The target was a HigA family addiction module antidote protein from an unclassified Methylobacterium: MPIMSYRLQNPGHPGGYVLRNVIEPRDLTVMDAASLLDVPRQALFDFLNEKVPLTAELAFRIETVFGIEMETLMDMQTQFDIAEARKQFQPLRTELAAKARAPMPGSAQQPADIPMRTVVRRSSALA

The starting binder was a nanobody (VHH): QVQLQESGGGLVQPGGSLRLSCAASGTDVSSLLLGWYRQAPGKERELVASITLSGSTYYAESVEGRFTISRDNVKNTLYLQMNSLKPEDTAMYYCRDLDTGSWGQGTQVTVSS

Computed backbone of the complex, before any changes:
């Protein structure tokens, strides 16, 4: 099975999901929703506008008040974070791949006298 | 206090296009959470599209693929591009601040032959 069928290509931030599936269908303003959730209006506003990540506490409050599973929301945040990290660190992938193919620094010791060879322990970054 | 003024409505034939504008004053549109609503005769107002500050967009199923919401921060204006218009799209269209619930005054869109 291709691994790509498990990876979301452009996962949405959970803030937009909550806006679309919780706030908008109930005809709530952000002010009303913040009152129901007992959170500061600005904190909810920033989350719904995808400026800040979902916290576990906010996910719990949303599940409690509106019935959307906390796990669903937290998974969306995780998938969003993964996708953003892959974009941000794409150049690092190339650099790390090149280092993985390069010869290790600190070559094996030259054998004493031509035929003798000292066993070089592998001290690679397996730690 | 934000003020919202819609424009760009009119009479159009089925299959036609219109672009609605919502000019914001009193604050920057870039700091507002805005949506487009519509109210057809005898019906409740319904959300048509919304856009977050990050640019994420959401559409009602009935308009998905035909309407596009966008924002121009230089002109301080929210847009709704409406393509492939149908008679069912006939309604008063409103811009709304989803944070406070403030409404614009509305602009009429009529789709008929």
């Amino acid at each position: 099975m291709p691994i790509m069928s498990y990876r979301l290509q452009n996962p949405g931030h959970p803030g937009g999901y909550v806006l679309r599936n919780v706030i908008e269908p109930r005809d709530l303003t952000v002010m009303d929703a913040a009152s129901l959730l007992d959170v500061p209006r600005q904190a909810l506003f920033d989350f719904l506008n995808e400026k800040v990540p979902l916290t576990a506490e906010l996910a719990f409050r949303i599940e409690t008040v509106f019935g959307i599973e906390m796990e669903t929301l937290m998974d969306m945040q995780t998938q969003f974070d993964i996708a953003e990290a892959r974009k941000q660190f794409q150049p690092l992938r190339t650099e790390l791949a090149a280092k993985a193919r390069a010869p290790m620094p600190g070559s094996a010791q030259q054998p004493a006298d031509i035929p003798m060879r000292t066993v070089v322990r592998r001290s690679s970054a397996l730690a | 206090q934000v003020q919202l003024q819609e424009s760009g409505g009119g009479l159009v034939q089925p299959g036609g296009s219109l672009r609605l504008s919502c000019a914001a004053s009193g604050t920057d549109v870039s700091s507002l959470l805005l949506g487009w609503y519509r109210q057809a005769p005898g019906k409740e107002r319904e959300l048509v599209a919304s856009i977050t500050l990050s640019g994420s967009t959401y559409y009602a199923e009935s308009v998905e693929g035909r309407f596009t919401i966008s924002r121009d921060n230089v002109k301080n204006t929210l847009y709704l591009q409406m393509n492939s218009l149908k008679p069912e799209d006939t309604a008063m269209y409103y811009c709304r601040d989803l944070d406070t619930g403030s409404w614009g005054q509305g602009t009429q869109v009529t789709v008929s032959s």

The site combined helical target residues (G16, L19, R20, E24, V30, M31, R41, F45, L48, N49) with loop residues (D27, T29, E50, K51). Numbering is sequential along each chain and follows no antibody scheme.

At the start, the binder's L33 in CDR1 and L53 in CDR2 lay against target F45. Other CDR2 residues reached target R20, E24, N49 and E50, while CDR3 ran along target V30 and M31 and formed salt bridges to target D27 and R41. All structures and outcomes here were computed rather than measured, so every statement about binding is a prediction. Each mutant was compared with its parent, the best design up to that point.

## Mutant 1: position 50

Swapping S to T at position 50 left the ranking about the same, and the parent stayed. This CDR2 serine had hydrogen-bonded to target E24, whereas threonine only grazed target L19 and E24. Binder L53 also lost contact with target K51, so neither interaction appeared essential.

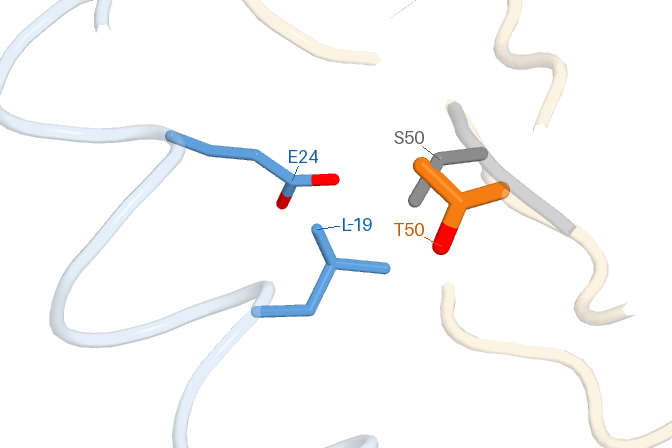
S to T at position 50, with the old side chain in gray, the new one in orange, and target L19 and E24 in blue. Dashes in these pictures mark polar contacts in a single prediction; some don't hold up in repeat predictions, and the text doesn't count them.

## Mutant 2: positions 50, 98 and 100

Combining S to E at position 50, L to F at position 98 and T to S at position 100 gave a large predicted loss. The original residues had contacted target E24, V30 and M31, respectively, but the mutant could not be placed reliably. Repulsion between the new glutamate and target E24 was plausible, though no swap was isolated.

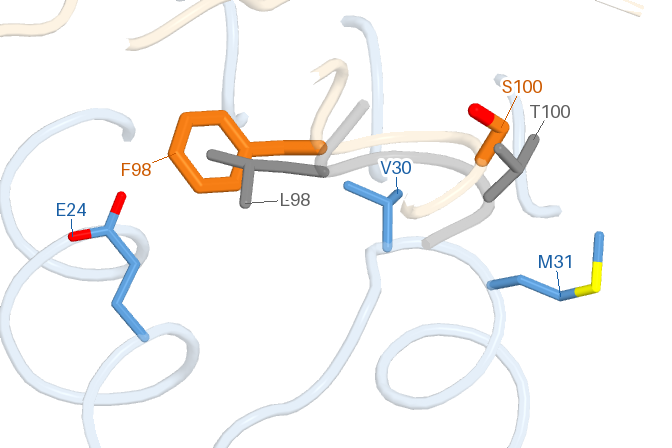
L to F at position 98 and T to S at position 100, with target E24, V30 and M31.

## Mutant 3: position 53

L to S at position 53 ranked far lower. The leucine had rested against target F45, N49 and K51, with a backbone hydrogen bond to N49. Serine gave no dependable binding mode, probably because such a small polar group could not cover the target's aromatic ring.

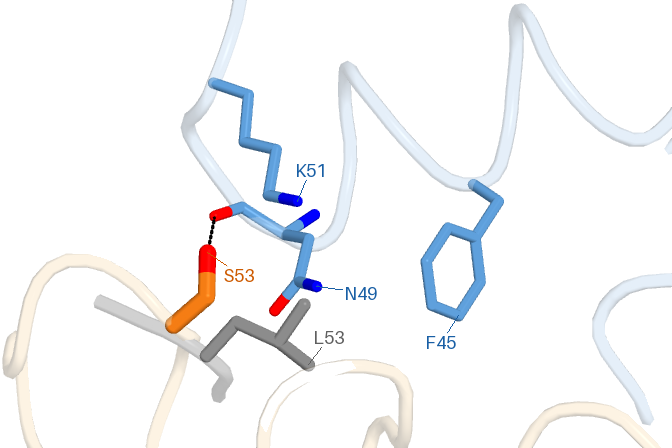
L to S at position 53, beside target F45, N49 and K51.

## Mutant 4: position 33

L to V at position 33 was expected to reduce affinity sharply. Leucine had spanned target L19, F45 and N49, and with valine the complex became uncertain. Valine is also hydrophobic but is shorter and branches nearer the backbone, which suggested that reach mattered here.

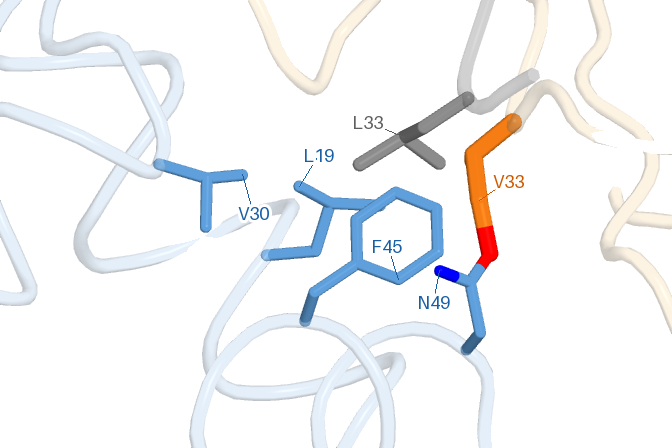
L to V at position 33, among target L19, V30, F45 and N49.

## Mutant 5: positions 57, 58 and 100

The mutant carrying T to K at position 57, Y to F at position 58 and T to I at position 100 outperformed the parent in silico. In CDR2, position 57 had no steady target contact before or after. F58 stayed against target G16 and R20 but, lacking the hydroxyl, lost the hydrogen bond to target E50. In CDR3, I100 touched target M31 as threonine had, while D99 lost its packing against target V30.

These contacts did not explain the gain, and no single swap could be credited. All three were carried forward in the new parent.

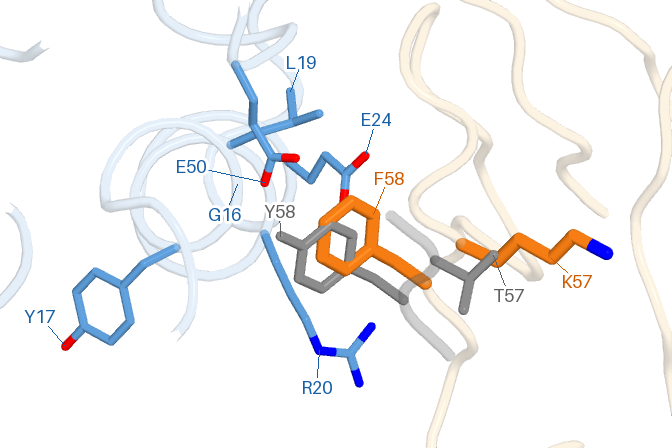
Y to F at position 58 and T to K at position 57, with target residues including G16, R20 and E50.

## Mutant 6: position 99

A large predicted loss followed from D to W at position 99. This CDR3 aspartate had made backbone hydrogen bonds to target V30 and M31, lain against target R41 and F45, and formed a salt bridge with R41. Tryptophan yielded no trustworthy complex, likely because it removed the charge and added bulk in a closely fitted spot.

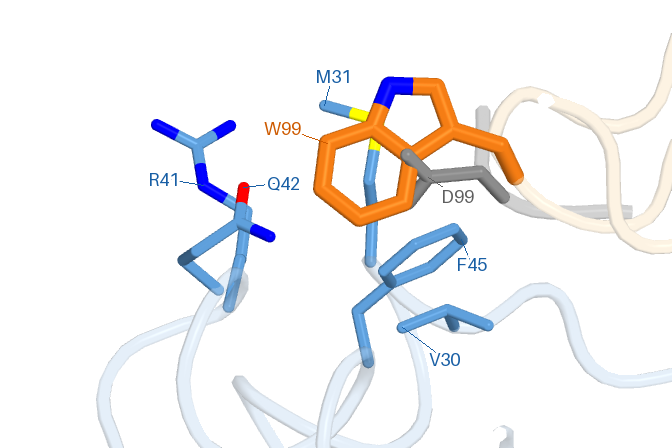
D to W at position 99, with target V30, M31, R41, Q42 and F45.

## Mutant 7: position 101

G to W at position 101 underperformed badly in silico. The CDR3 glycine had only brushed target T29, yet the mutant had no well-defined placement. So faint a contact hardly explained the result. The loop may have needed glycine's flexibility, or lacked room for an indole ring.

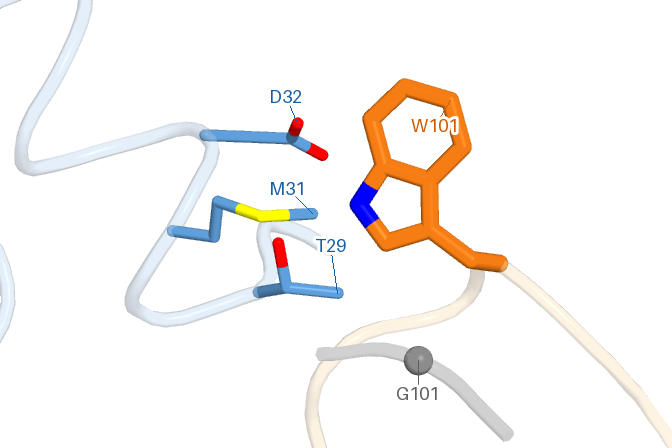
G to W at position 101, laid onto the parent's pose near target T29, M31 and D32.

## Mutant 8: position 34

With L to M at position 34, the design ranked far lower. Neither residue made steady contact with the target, so the contacts offered no explanation. This CDR1 position usually points into the nanobody core, where a change could have shifted its neighbor L33.

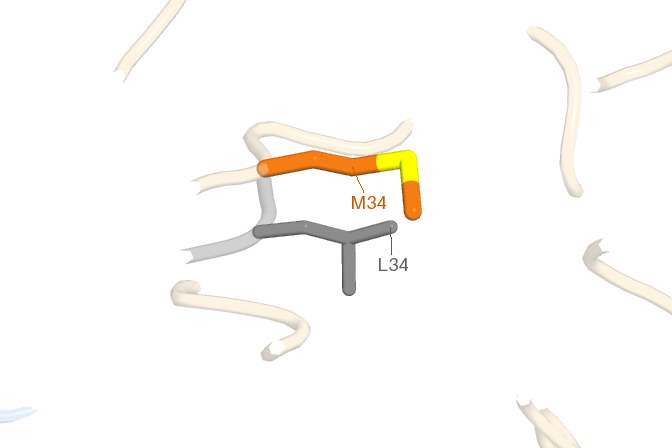
L to M at position 34, with no target residue close enough to be drawn.

## Mutant 9: positions 59, 98 and 99

Together, Y to D at position 59, L to I at position 98 and D to E at position 99 were expected to hurt. Position 59 in CDR2 lost a backbone hydrogen bond to target R20. Both CDR3 residues kept their backbone hydrogen bonds, and E99 retained the salt bridge to target R41 while adding contact with target V30. The visible loss was at position 59, but a poorer fit in CDR3 could not be excluded.

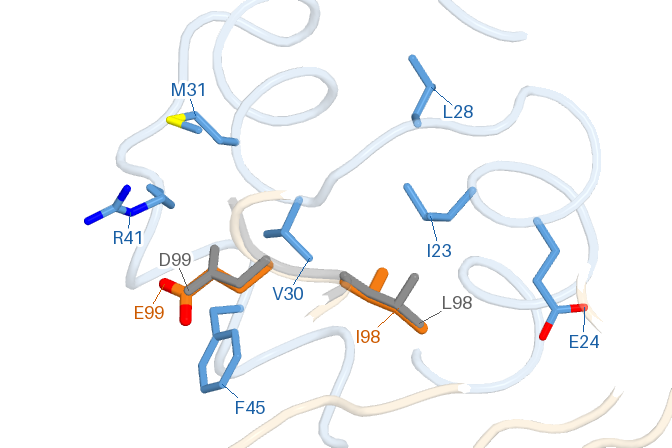
D to E at position 99 and L to I at position 98, with target residues including V30, M31, R41 and F45.

## Mutant 10: position 33

L to G at position 33 brought a steep predicted loss. It deleted the side chain that had covered target L19 and F45, and no reliable complex emerged. As with valine, the likely problem was too little reach into this hydrophobic patch.

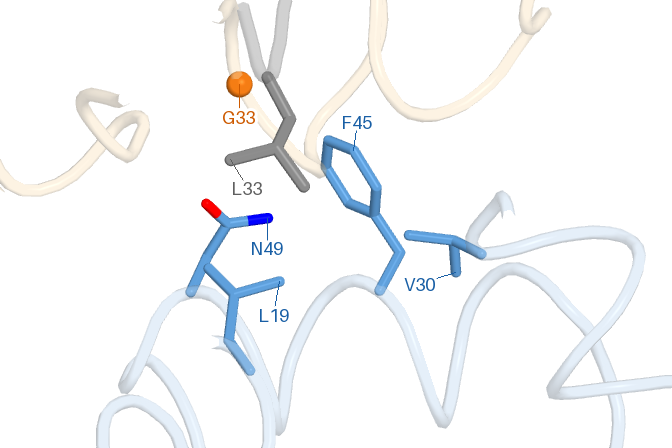
L to G at position 33, laid onto the parent's pose with target L19, V30, F45 and N49.

## Mutant 11: position 33

L to F at position 33 ranked lower. The ring kept leucine's contacts with target L19 and F45 and also reached target V30 and N49, so touching more of the target was not enough. The penalty was milder than for valine or glycine, suggesting that the patch tolerated extra bulk better than a gap but suited leucine's shape best.

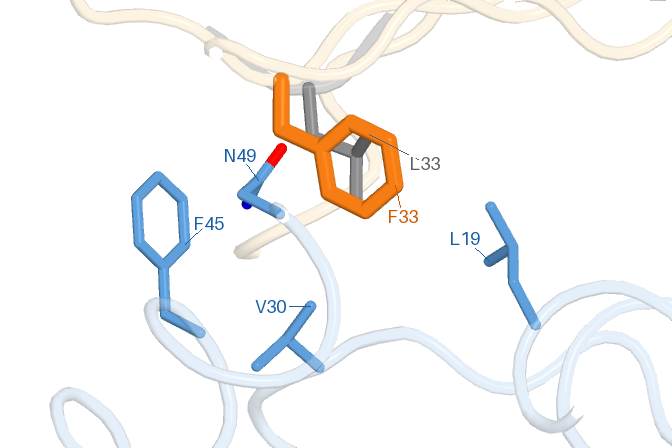
L to F at position 33, among target L19, V30, F45 and N49.

## Mutant 12: position 50

Changing S to N at position 50 was expected to reduce affinity. The hydrogen bond to target E24 disappeared, leaving only a glancing contact with target L19. Threonine had lost the same bond without penalty, so the cost more likely came from accommodating the larger amide.

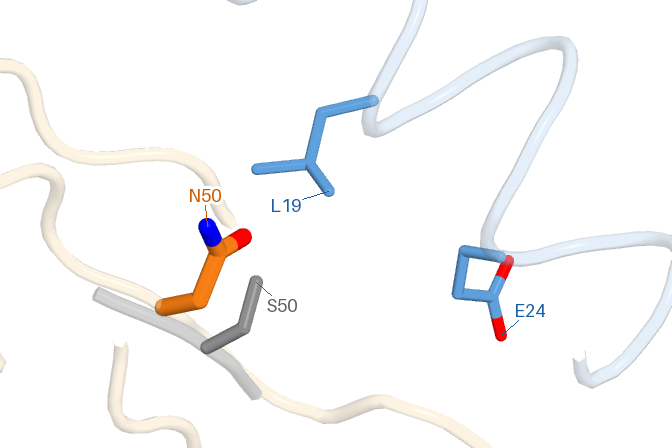
S to N at position 50, near target L19 and E24.

## Mutant 13: position 100

I to T at position 100, a return to the starting residue, produced a predicted gain. Both side chains touched target M31, but with threonine, binder D99 again settled against target V30. The smaller, more polar residue may have let CDR3 seat better.

This mutant became the parent, retaining K57 and F58. It also implied that the gain in mutant 5 had come from one or both of those residues.

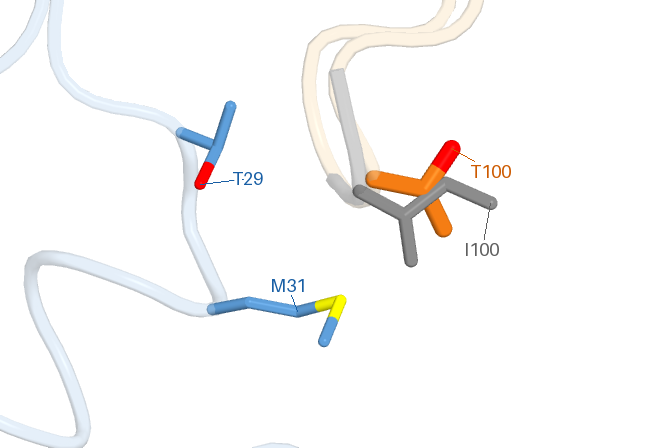
I to T at position 100, beside target T29 and M31.

## Mutant 14: positions 53, 58 and 99

The combination of L to S at position 53, F to E at position 58 and D to V at position 99 ranked far lower. In the parent, L53 had covered target F45 and N49, F58 had met target G16, L19 and R20, and D99 had paired with target R41. The mutant's placement was unresolved. Serine at position 53 had already been very costly alone, so the share of the other swaps was unknown.

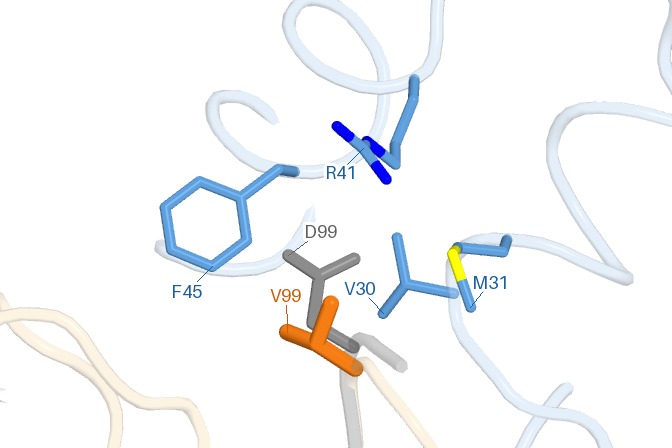
D to V at position 99, with target V30, M31, R41 and F45.

## Mutant 15: position 99

Tried on the current parent, D to W at position 99 again underperformed by a wide margin in silico. Aspartate had engaged target V30, M31, R41 and F45, while tryptophan gave no credible arrangement. The apparent mismatch in size and charge thus held with either isoleucine or threonine next door.

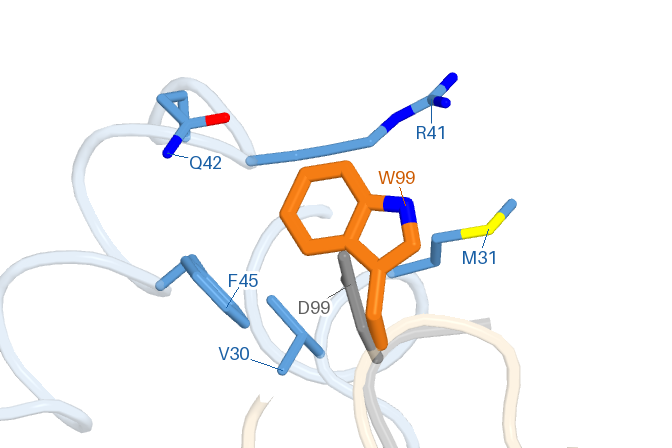
D to W at position 99, near target V30, M31, R41, Q42 and F45.

## Mutant 16: positions 33, 53 and 56

L to E at position 33, L to I at position 53 and S to T at position 56 were jointly expected to hurt severely. The leucines had flanked target F45 and the serine had hydrogen-bonded to target E50, but the mutant's contacts could not be assigned. A charge facing target L19 and F45 was the likeliest culprit, although the two conservative swaps were never tested alone.

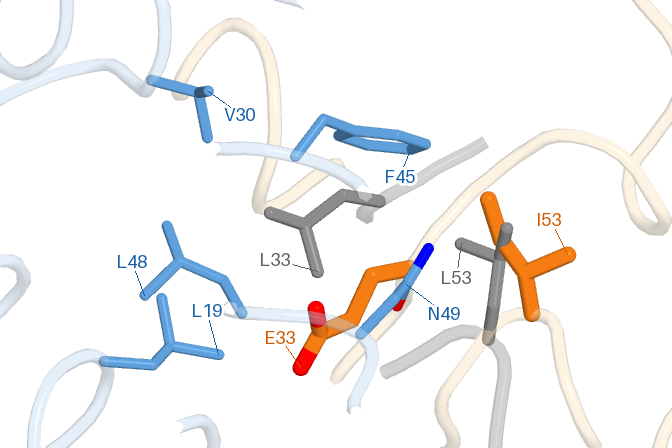
L to E at position 33 and L to I at position 53, with target L19, V30, F45, L48 and N49.

## Mutant 17: position 58

F to D at position 58 led to a predicted loss. Phenylalanine had lain across target G16, L19 and R20. Aspartate kept only the R20 contact and sat close to target E24. An acid might look attractive beside an arginine, but like-charge repulsion and lost nonpolar contact probably outweighed any benefit.

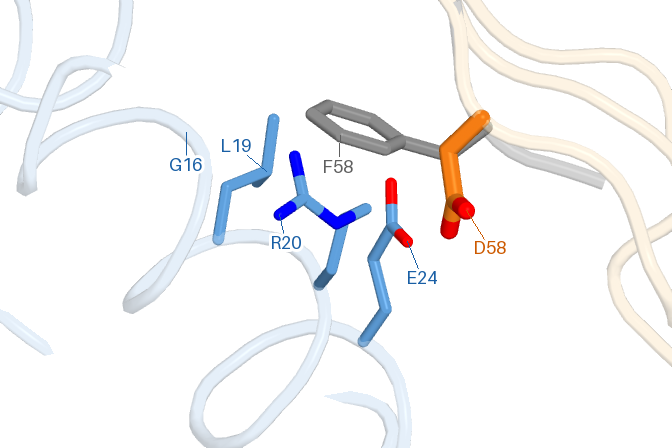
F to D at position 58, with target G16, L19, R20 and E24.

## Mutant 18: position 52

T to L at position 52 was expected to enhance affinity, and this mutant became the parent. Threonine had touched target N49, whereas leucine leaned on target E50, and binder S54 gained a backbone-to-backbone hydrogen bond with target N49. Meanwhile, binder S50 lost its hydrogen bond to target E24, and F58 drew away from target G16 and L19.

CDR2 seemed to have shifted toward target N49 and E50, with the closer fit there worth more than the contacts given up. Leucine can suit such a spot because glutamate has a nonpolar stem beneath its charged tip.

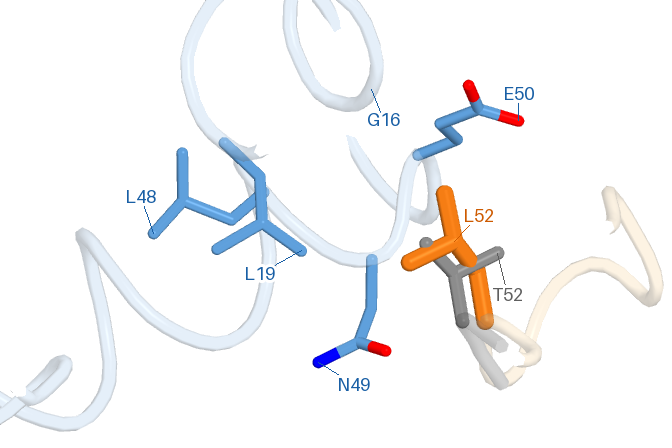
T to L at position 52, with target G16, L19, L48, N49 and E50.

## Mutant 19: position 58

F to L at position 58 made no appreciable difference to the ranking, so the parent kept phenylalanine. Contact with target R20 was traded for contact with target L19. Set beside the aspartate result, this suggested that hydrophobic character mattered more here than an aromatic ring.

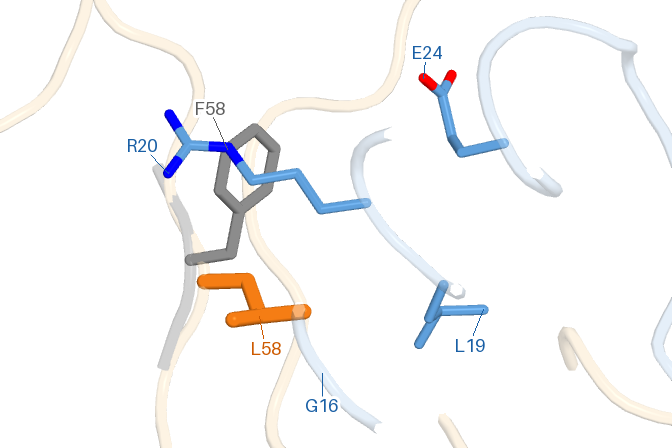
F to L at position 58, near target G16, L19, R20 and E24.

## The resulting design

The best design overall was mutant 18: QVQLQESGGGLVQPGGSLRLSCAASGTDVSSLLLGWYRQAPGKERELVASILLSGSKFYAESVEGRFTISRDNVKNTLYLQMNSLKPEDTAMYYCRDLDTGSWGQGTQVTVSS

It carried T to L at position 52, T to K at position 57 and Y to F at position 58, all in CDR2. It ranked far higher than the start, and its interface was predicted with confidence.

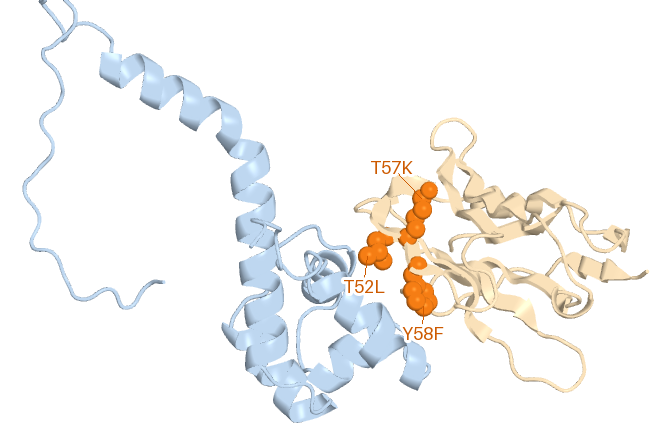
The whole final complex, with the target in pale blue, the binder in pale orange and the side chains that differ from the start as orange spheres.

Against this target, the predictions favored leucines at binder positions 33 and 53, covering the patch around target F45. Position 33 was demanding, since shorter residues cost a great deal and phenylalanine also lost ground. In CDR3, they favored backbone pairing from L98 and D99 to target V30 and M31, an aspartate at position 99 facing target R41, and threonine over isoleucine at position 100. Binder R96 paired with target D27 and framework L47 touched target E24, though neither was varied.

In CDR2, the predictions favored leucine at position 52, with S54 and S56 hydrogen-bonding to target E50, a small hydroxyl residue at position 50, and a hydrophobic one at position 58. They argued against serine at position 53, asparagine at position 50, an acid at position 58 near target E24, and tryptophan at position 99 or 101. They also favored keeping binder L34, even though it made no steady contact with the target.